Student: The target is a (2Fe-2S) ferredoxin domain-containing protein from Clostridia.

Target sequence: MRSLEELKAIKEKAEKTISVRENTGASTITVAMGTCGISNGAREVLTAVIEELNTRGLANIHVTQTGCPGLCHKEPIVTVTVPGKNPYMYGKVTPENVKKIIVQHIVNNQPVTEWLVNLEE

Starting nanobody, numbered sequentially: QVQLVESGGGMVQPGGSLRLSCAASGFALSDFNIAWVRRAPGKGPEWVSTISAGRGSTYYADSVKGRFTISRDNAKNTLYLQMNSLKPEDTALYYCARFVIRLEDEEIRSEAYWGQGTQVTVSS

Co-folded model of the target and the binder:
């Protein structure tokens, strides 16, 4: 029989894994990890996202990966979704500028408009 | 086994002060980044402050910078949040959290431990 503390820890991990569905206030960072993205450095960008979130202890942010979005010439692509708002897609993201995106867009709620992907082209 | 227990919340007038405590058991606070996170009514979680593992670098959300101070007492294994110049918008349920994200074999894994929270209400 598992202890109550083991069951509580399992529940807490499960809640955290799926908390985005129940927590409408959680923002999401999605890194495109298709073949094109990885060739253009998306793995390094994902690592930088995780490092920055861990450094700041941003427990309320969900990180996911997705496949190729069909925009290889704009990769690495990072999408930021704040609850209740449209997703913001950033292109040609680097490990250095993704840290600014996290601070400015997520912590300070001010998108970095100069790095957004222009889908009309 | 890992447990975080928040306390020190209460009702206070605007401009007042409170000190929140977070007693940790099952691990040493100095080994992890530990954050204060709050949830206002009808809103999602909002990051407030973090103290890093080891030497204890501190970080603050812009909304609380200059008014709140995070600190840690390693001998008591207790985290604190000193909140000064409180405003009605600081009204929330305050949690301390231990949070780590790892990338293992192309899989994102996260671990988070939260306390039950302590309520802070700022109203006249």
């Amino acid at each position: 029989m598992r202890s109550l503390e083991e069951l509580k820890a399992i529940k807490e991990k499960a809640e955290k894994t799926i908390s985005v569905r129940e927590n409408t206030g959680a923002s999401t960072i999605t890194v495109a990890m298709g073949t094109c993205g990885i060739s253009n450095g998306a793995r390094e960008v994902l690592t930088a996202v995780i490092e920055e979130l861990n450094t700041r202890g941003l427990a309320n942010i969900h990180v996911t990966q997705t496949g190729c979005p069909g925009l290889c010439h704009k990769e690495p692509i990072v999408t930021v979704t704040v609850p209740g708002k449209n997703p913001y897609m950033y292109g040609k993201v680097t490990p250095e500028n993704v840290k600014k995106i996290i601070v400015q867009h997520i912590v300070n709620n001010q998108p970095v408009t100069e790095w957004l992907v222009n889908l009309e082209e | 086994q890992v447990q975080l227990v928040e306390s020190g919340g209460g009702m206070v007038q605007p401009g007042g002060s409170l000190r929140l405590s977070c007693a940790a058991s099952g691990f040493a606070l100095s080994d992890f980044n530990i954050a204060w996170v709050r949830r206002a009514p009808g809103k999602g979680p909002e990051w407030v402050s973090t103290i890093s593992a080891g030497r204890g670098s501190t970080y603050y959300a812009d909304s609380v910078k200059g008014r709140f101070t995070i600190s840690r007492d390693n001998a008591k294994n207790t985290l604190y949040l000193q909140m000064n110049s409180l405003k009605p918008e600081d009204t929330a349920l305050y949690y301390c959290a231990r949070f780590v994200i790892r990338l293992e074999d192309e899989e994102i894994r996260s671990e988070a431990y939260w306390g039950q929270g302590t309520q802070v209400t700022v109203s006249s």

Tutor: Every structure and binding effect we discuss is computed rather than measured.

Student: Is it true that the nanobody edits Phe99Val, Val100Ile and Glu106Asp leave binding unaffected?

Tutor: No, predicted binding drops. In the parent, our best design so far, Phe99 rests against target Leu58 and Ala59, Val100 grazes target Asn54, and Glu106 forms a salt bridge with target Arg43. The new design has no reliable pose, and no single edit can be blamed.

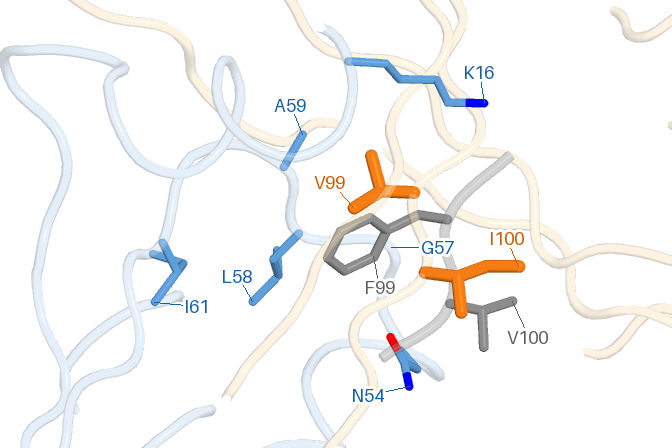
Phe99Val and Val100Ile near target Asn54, Leu58 and Ala59, with old side chains gray, new ones orange and target residues blue. These views use one predicted model apiece and draw its polar contacts as dashes; the discussion ignores those that don't recur across predictions.

Student: Does Ser110Thr undermine what the parent does well?

Tutor: No, it improves predicted binding and is kept. In CDR3, Ser110 brushes target Lys16, while threonine has no lasting contact. Binder Phe99 gains packing against target Gly57, so the branched side chain may help indirectly by shaping the loop.

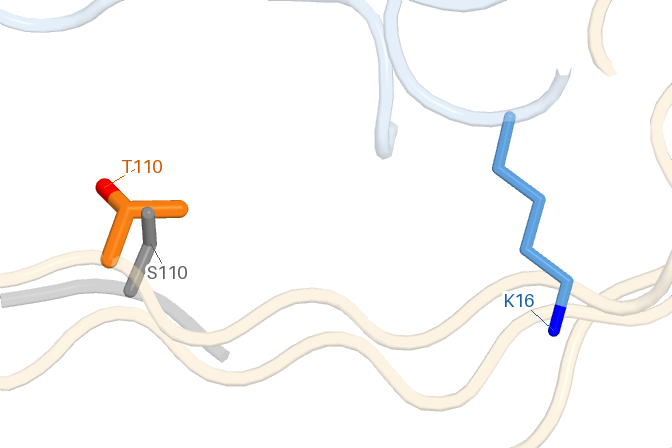
Ser110Thr beside target Lys16.

Student: How do Thr50Gly, Gly54Arg and Ile101Tyr compare with the parent?

Tutor: This design probably outperforms it, and all three carry forward. Tyr101 keeps isoleucine's packing against target Ile50 and Leu53 and its backbone hydrogen bond to Asn54. It adds packing against target Asn54 and Ile61, plus hydrogen bonds to the Leu58 and Ile61 backbones, as suits a ring tipped with a hydroxyl. Gly50 gives up threonine's hydrogen bond to the target Arg56 backbone, and binder position 54 has no stable contact either way. Tyrosine is a plausible contributor, but the pose shifts and no edit is isolated.

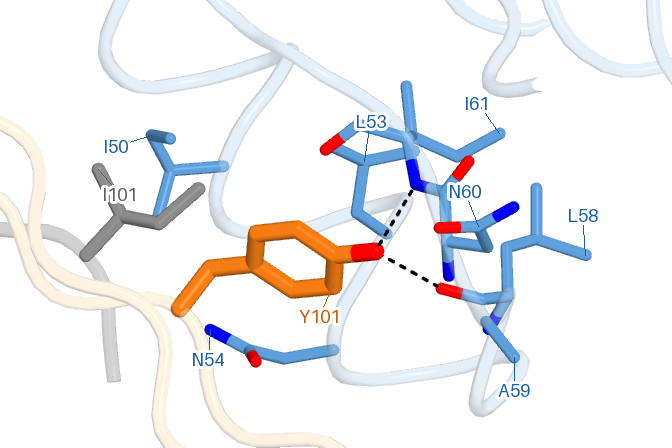
Ile101Tyr among target Ile50, Leu53, Asn54, Leu58 and Ile61.

Student: Would Val100Asp leave binding unchanged?

Tutor: No, predicted binding falls sharply. Both residues only graze target Asn54, so contacts don't explain it. A charge here may disturb CDR3's conformation.

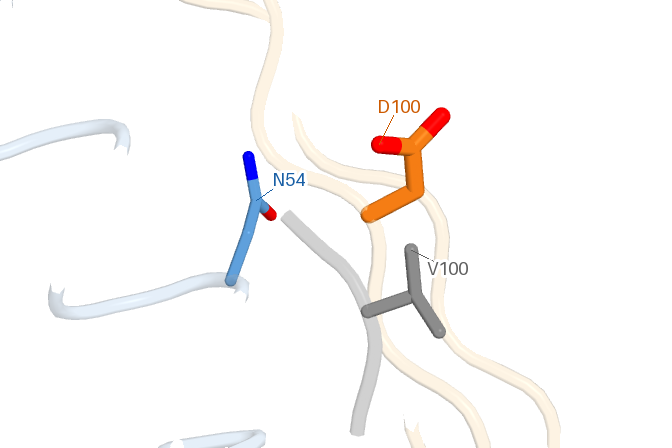
Val100Asp beside target Asn54.

Student: Does Gly50Ala undercut the parent?

Tutor: Yes, severely, the prediction says. Alanine presses against target Arg56, which glycine hardly reaches, and binder Ile108 gains contact with target Ile50. These gains don't explain the loss, though glycine may permit a fit that even a methyl group disturbs.

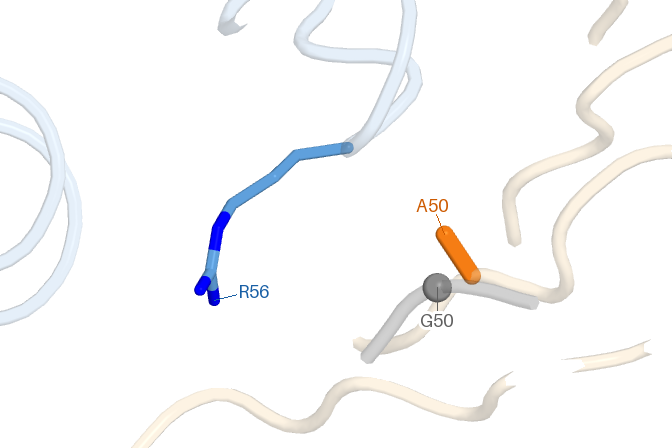
Gly50Ala beside target Arg56.

Student: How do you rate Tyr101Lys, Leu103Pro and Ile108Leu?

Tutor: They probably underperform the parent by far. The nanobody docks differently, and these positions lose their hydrophobic contacts with target Leu46, Ile50, Leu53, Ile61 and Val63. Lys101 and Pro103 merely skim target Asn118 and Thr113, and Leu108 finds no steady partner.

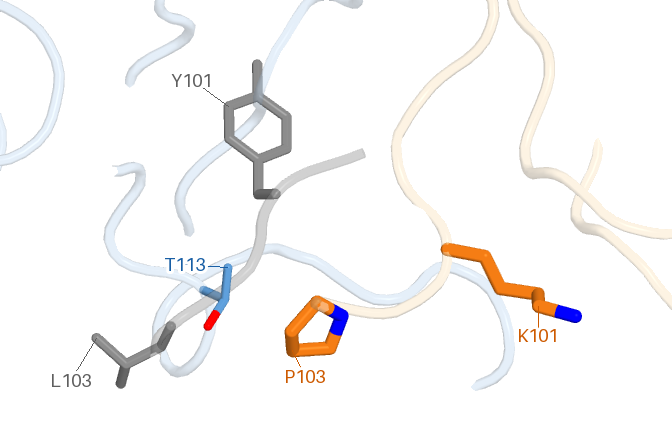
Tyr101Lys and Leu103Pro with target Thr113, the parent laid onto the new pose.

Student: Is binding indifferent to Gly50Tyr?

Tutor: No, it is predicted to weaken. The ring reaches target Leu58 and Ala59, but the pose shifts. Binder Trp47 loses its hydrogen bond to the target Arg56 backbone, and binder Asn33 its packing against target Asn54 and Thr55. The new contacts seem to cost better ones, although alanine's larger loss shows that size isn't everything.

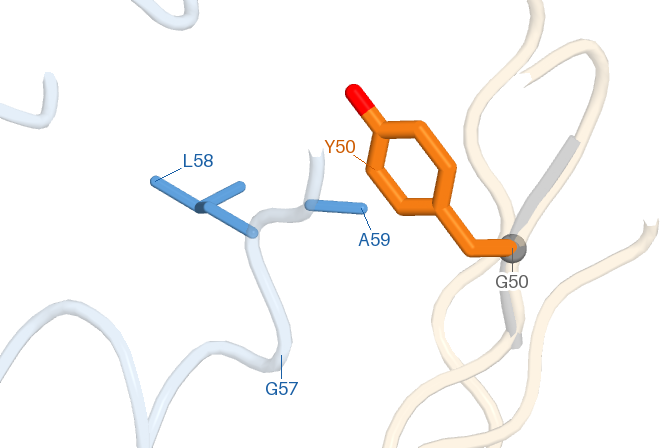
Gly50Tyr near target Gly57, Leu58 and Ala59, the parent laid onto the new pose.

Student: Do Asn33Asp, Gly50Leu and Tyr101Asp undermine the parent?

Tutor: Yes, predicted binding is far worse, with no dependable pose. The parent's Asn33 hydrogen-bonds to the target Asn54 backbone, which aspartate's side chain cannot do as a donor. Asp101 would put charge against a hydrophobic patch, and Leu50 adds bulk near target Arg56. Any of these could contribute.

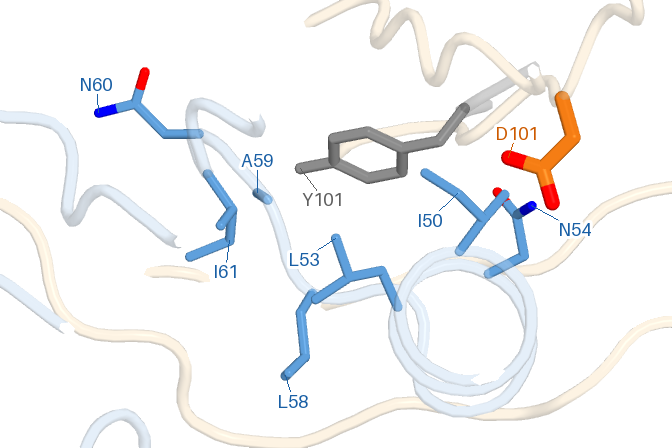
Tyr101Asp laid onto the parent's pose, near target Ile50, Leu53 and Ile61.

Student: How does Phe32Tyr measure up?

Tutor: It probably matches the parent and isn't kept. Neither ring at this CDR1 position steadily touches the target, so the hydroxyl apparently has little to offer.

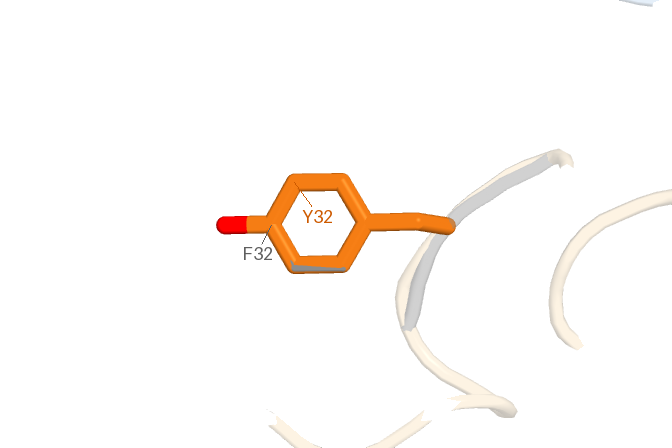
Phe32Tyr, the parent laid onto the new pose, with no target residue close enough to draw.

Student: Would binding stay the same with Phe99Tyr, Val100Ile and Leu103Thr?

Tutor: No, a large drop is predicted, and the pose is uncertain. In the parent, Phe99 meets target Ala59 and Asn60, Val100 grazes target Asn54, and Leu103 covers target Leu46. Shorter, polar threonine may cover that leucine poorly, but it isn't tested alone.

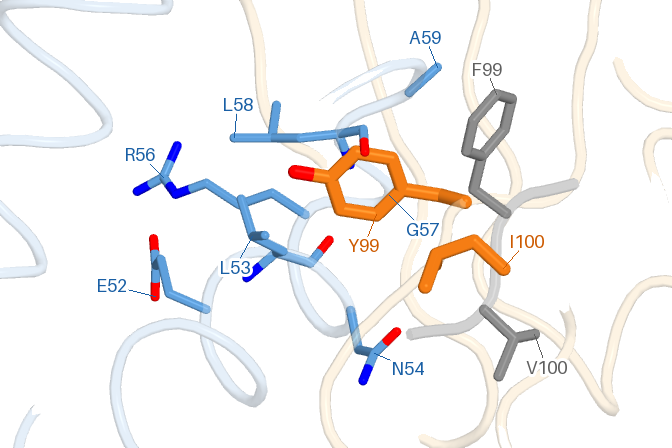
Phe99Tyr and Val100Ile laid onto the parent's pose, near target Asn54, Gly57 and Ala59.

Student: Do Asn33Ser, Tyr59Glu and Tyr101Met compromise the parent?

Tutor: Yes, modelled binding suffers greatly. Ser33 keeps the hydrogen bond to target Asn54 but loses its packing. Glu59 gains a salt bridge with target Arg56 but loses Thr55. Met101 still meets target Ile50 and Leu53, without tyrosine's bonds to the Leu58 and Ile61 backbones. The new charge pair apparently cannot repay these losses.

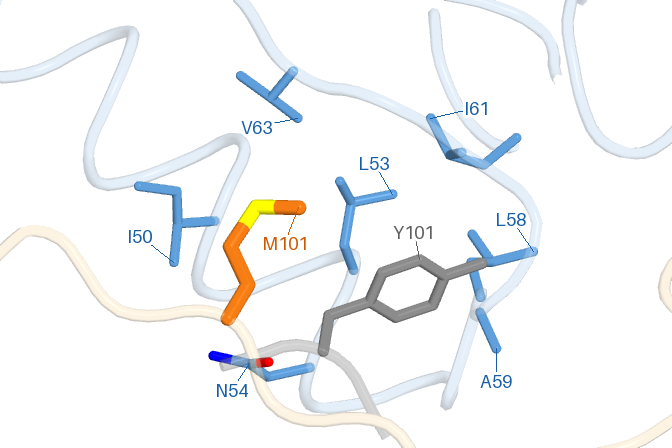
Tyr101Met among target Ile50, Leu53, Ile61 and Val63.

Student: How does Tyr59Leu fare on its own?

Tutor: It probably falls far short of the parent. Tyrosine lies against target Thr55 and Arg56, whereas leucine meets target Leu58 in a shifted pose. Binder Asn33 also loses packing, suggesting that the broad ring helps seat its neighbours.

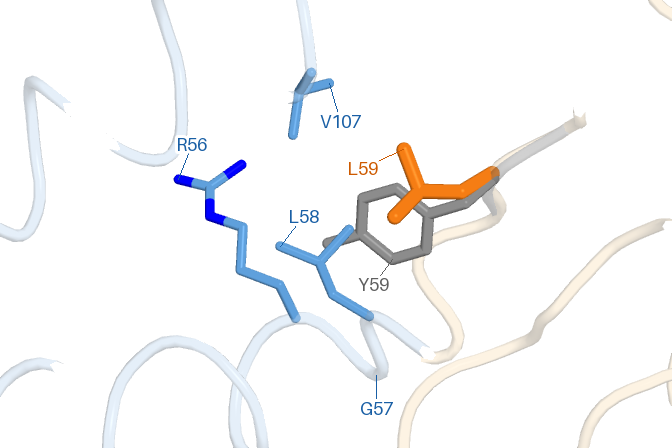
Tyr59Leu near target Arg56 and Leu58, the parent laid onto the new pose.

Student: Is it true that Gly50Trp, Phe99Tyr and Ile108Leu make no difference?

Tutor: No, predicted binding drops steeply. Trp50 reaches target Ala59 and Asn60, Tyr99 bonds to the target Gly57 backbone, and Leu108 adds target Ile50. Yet the pose shifts, and binder Asn33 and Trp47 lose the same contacts as with Gly50Tyr, which casts suspicion on the large ring.

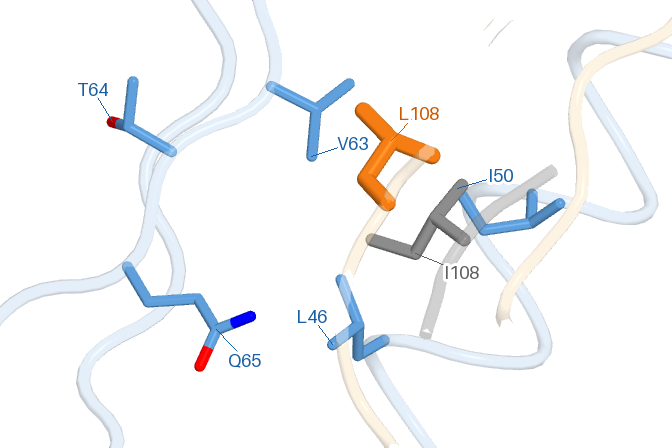
Ile108Leu near target Leu46, Ile50 and Val63.

Student: Does Glu106Gly weaken the parent?

Tutor: No, it is predicted to keep pace, though it isn't adopted. The salt bridge to target Arg43 disappears, while the backbone hydrogen bond to target Gln65 survives. That charge pair seems to add little.

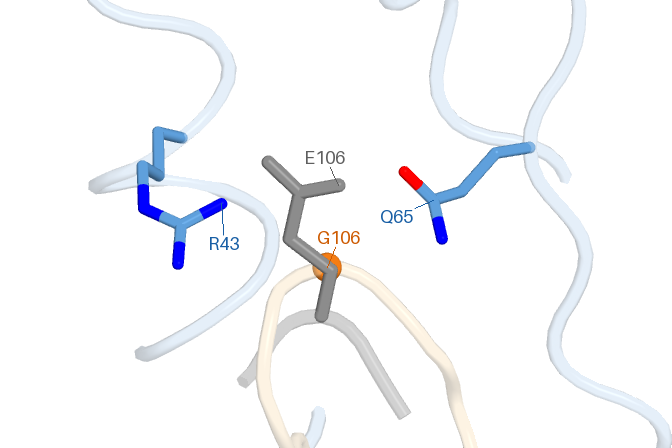
Glu106Gly beside target Arg43 and Gln65.

Student: How does Val100Ile alone compare?

Tutor: It probably equals the parent, so valine stays. Both just brush target Asn54. Given aspartate's result, this position seems to prefer a branched hydrophobic residue.

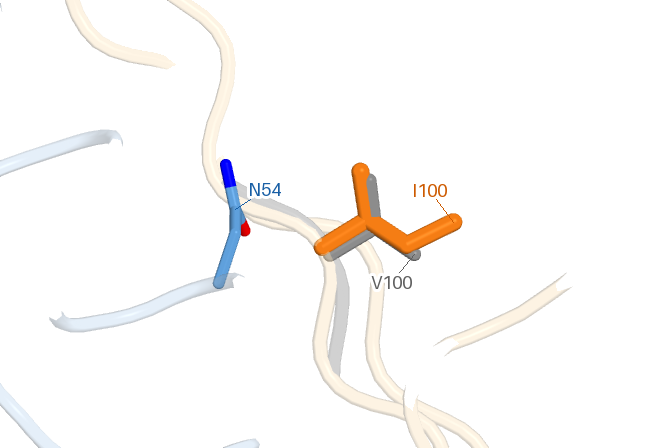
Val100Ile beside target Asn54.

Student: Would Phe99Val alone leave binding unaffected?

Tutor: No, predicted binding rises, and the edit is kept. Valine retains target Ala59 and gives up Asn60, so contacts don't explain the gain. A compact side chain may simply fit more easily. Its earlier appearance in a weaker design involved other edits and a different parent.

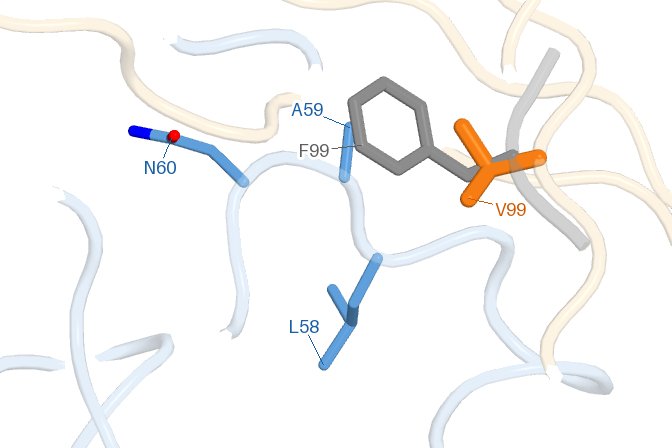
Phe99Val near target Leu58, Ala59 and Asn60.

Student: Do Arg54Ser, Val99His and Leu103Asp undermine this parent?

Tutor: Yes, expected binding is far poorer, and no trustworthy pose emerges. Binder Arg54 has no steady contact to lose, but histidine may crowd target Ala59, and aspartate would bring charge to target Leu46. Their effects can't be separated.

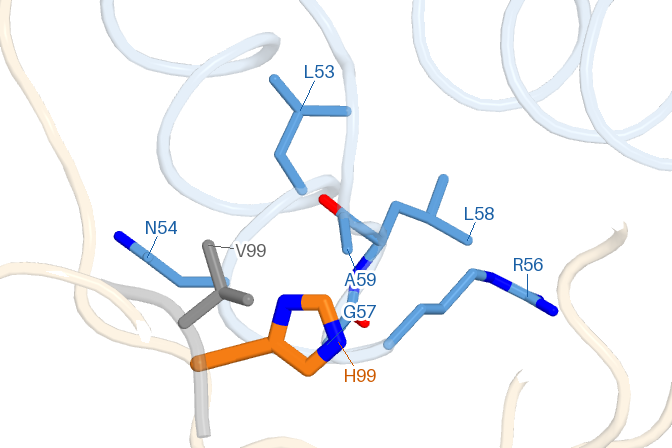
Val99His laid onto the parent's pose, near target Gly57, Leu58 and Ala59.

Student: Which design is best overall?

Tutor: The one carrying Thr50Gly, Gly54Arg, Phe99Val, Ile101Tyr and Ser110Thr. It is predicted to bind far better than the start, with a confidently modelled interface.

Final sequence: QVQLVESGGGMVQPGGSLRLSCAASGFALSDFNIAWVRRAPGKGPEWVSGISARRGSTYYADSVKGRFTISRDNAKNTLYLQMNSLKPEDTALYYCARVVYRLEDEEIRTEAYWGQGTQVTVSS

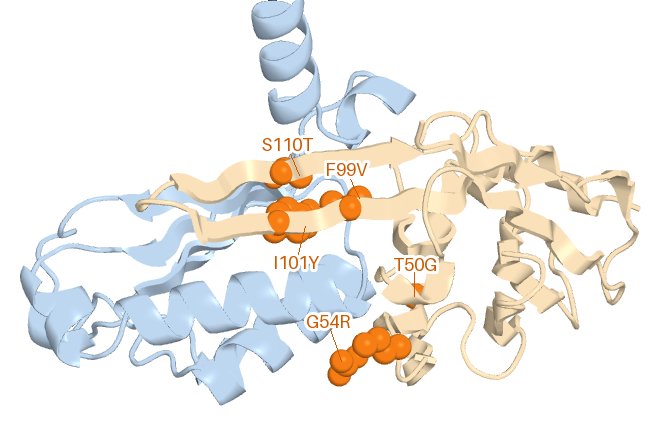
The final complex, with the target pale blue, the binder pale orange and side chains that differ from the start as orange spheres.

Student: What does this target want from a binder?

Tutor: The predictions favor a CDR3 that covers hydrophobic surface while hydrogen-bonding to exposed backbone. Tyr101 does both, around target Ile50, Leu53, Leu58 and Ile61, supported by Leu103 on target Leu46 and Ile108 on target Val63, though none of these three is edited alone. Compact valine suits binder position 99, and valine or isoleucine suits 100.

Along target Asn54 to Leu58, they favor binder Asn33 and Trp47 for hydrogen bonds to the backbone, aromatic Tyr59 for packing, and glycine at 50. They disfavor enlarging that glycine, swapping Tyr59 for leucine, and putting charge into CDR3's hydrophobic positions. Preserving this fit appears to matter more than salt bridges or extra contacts.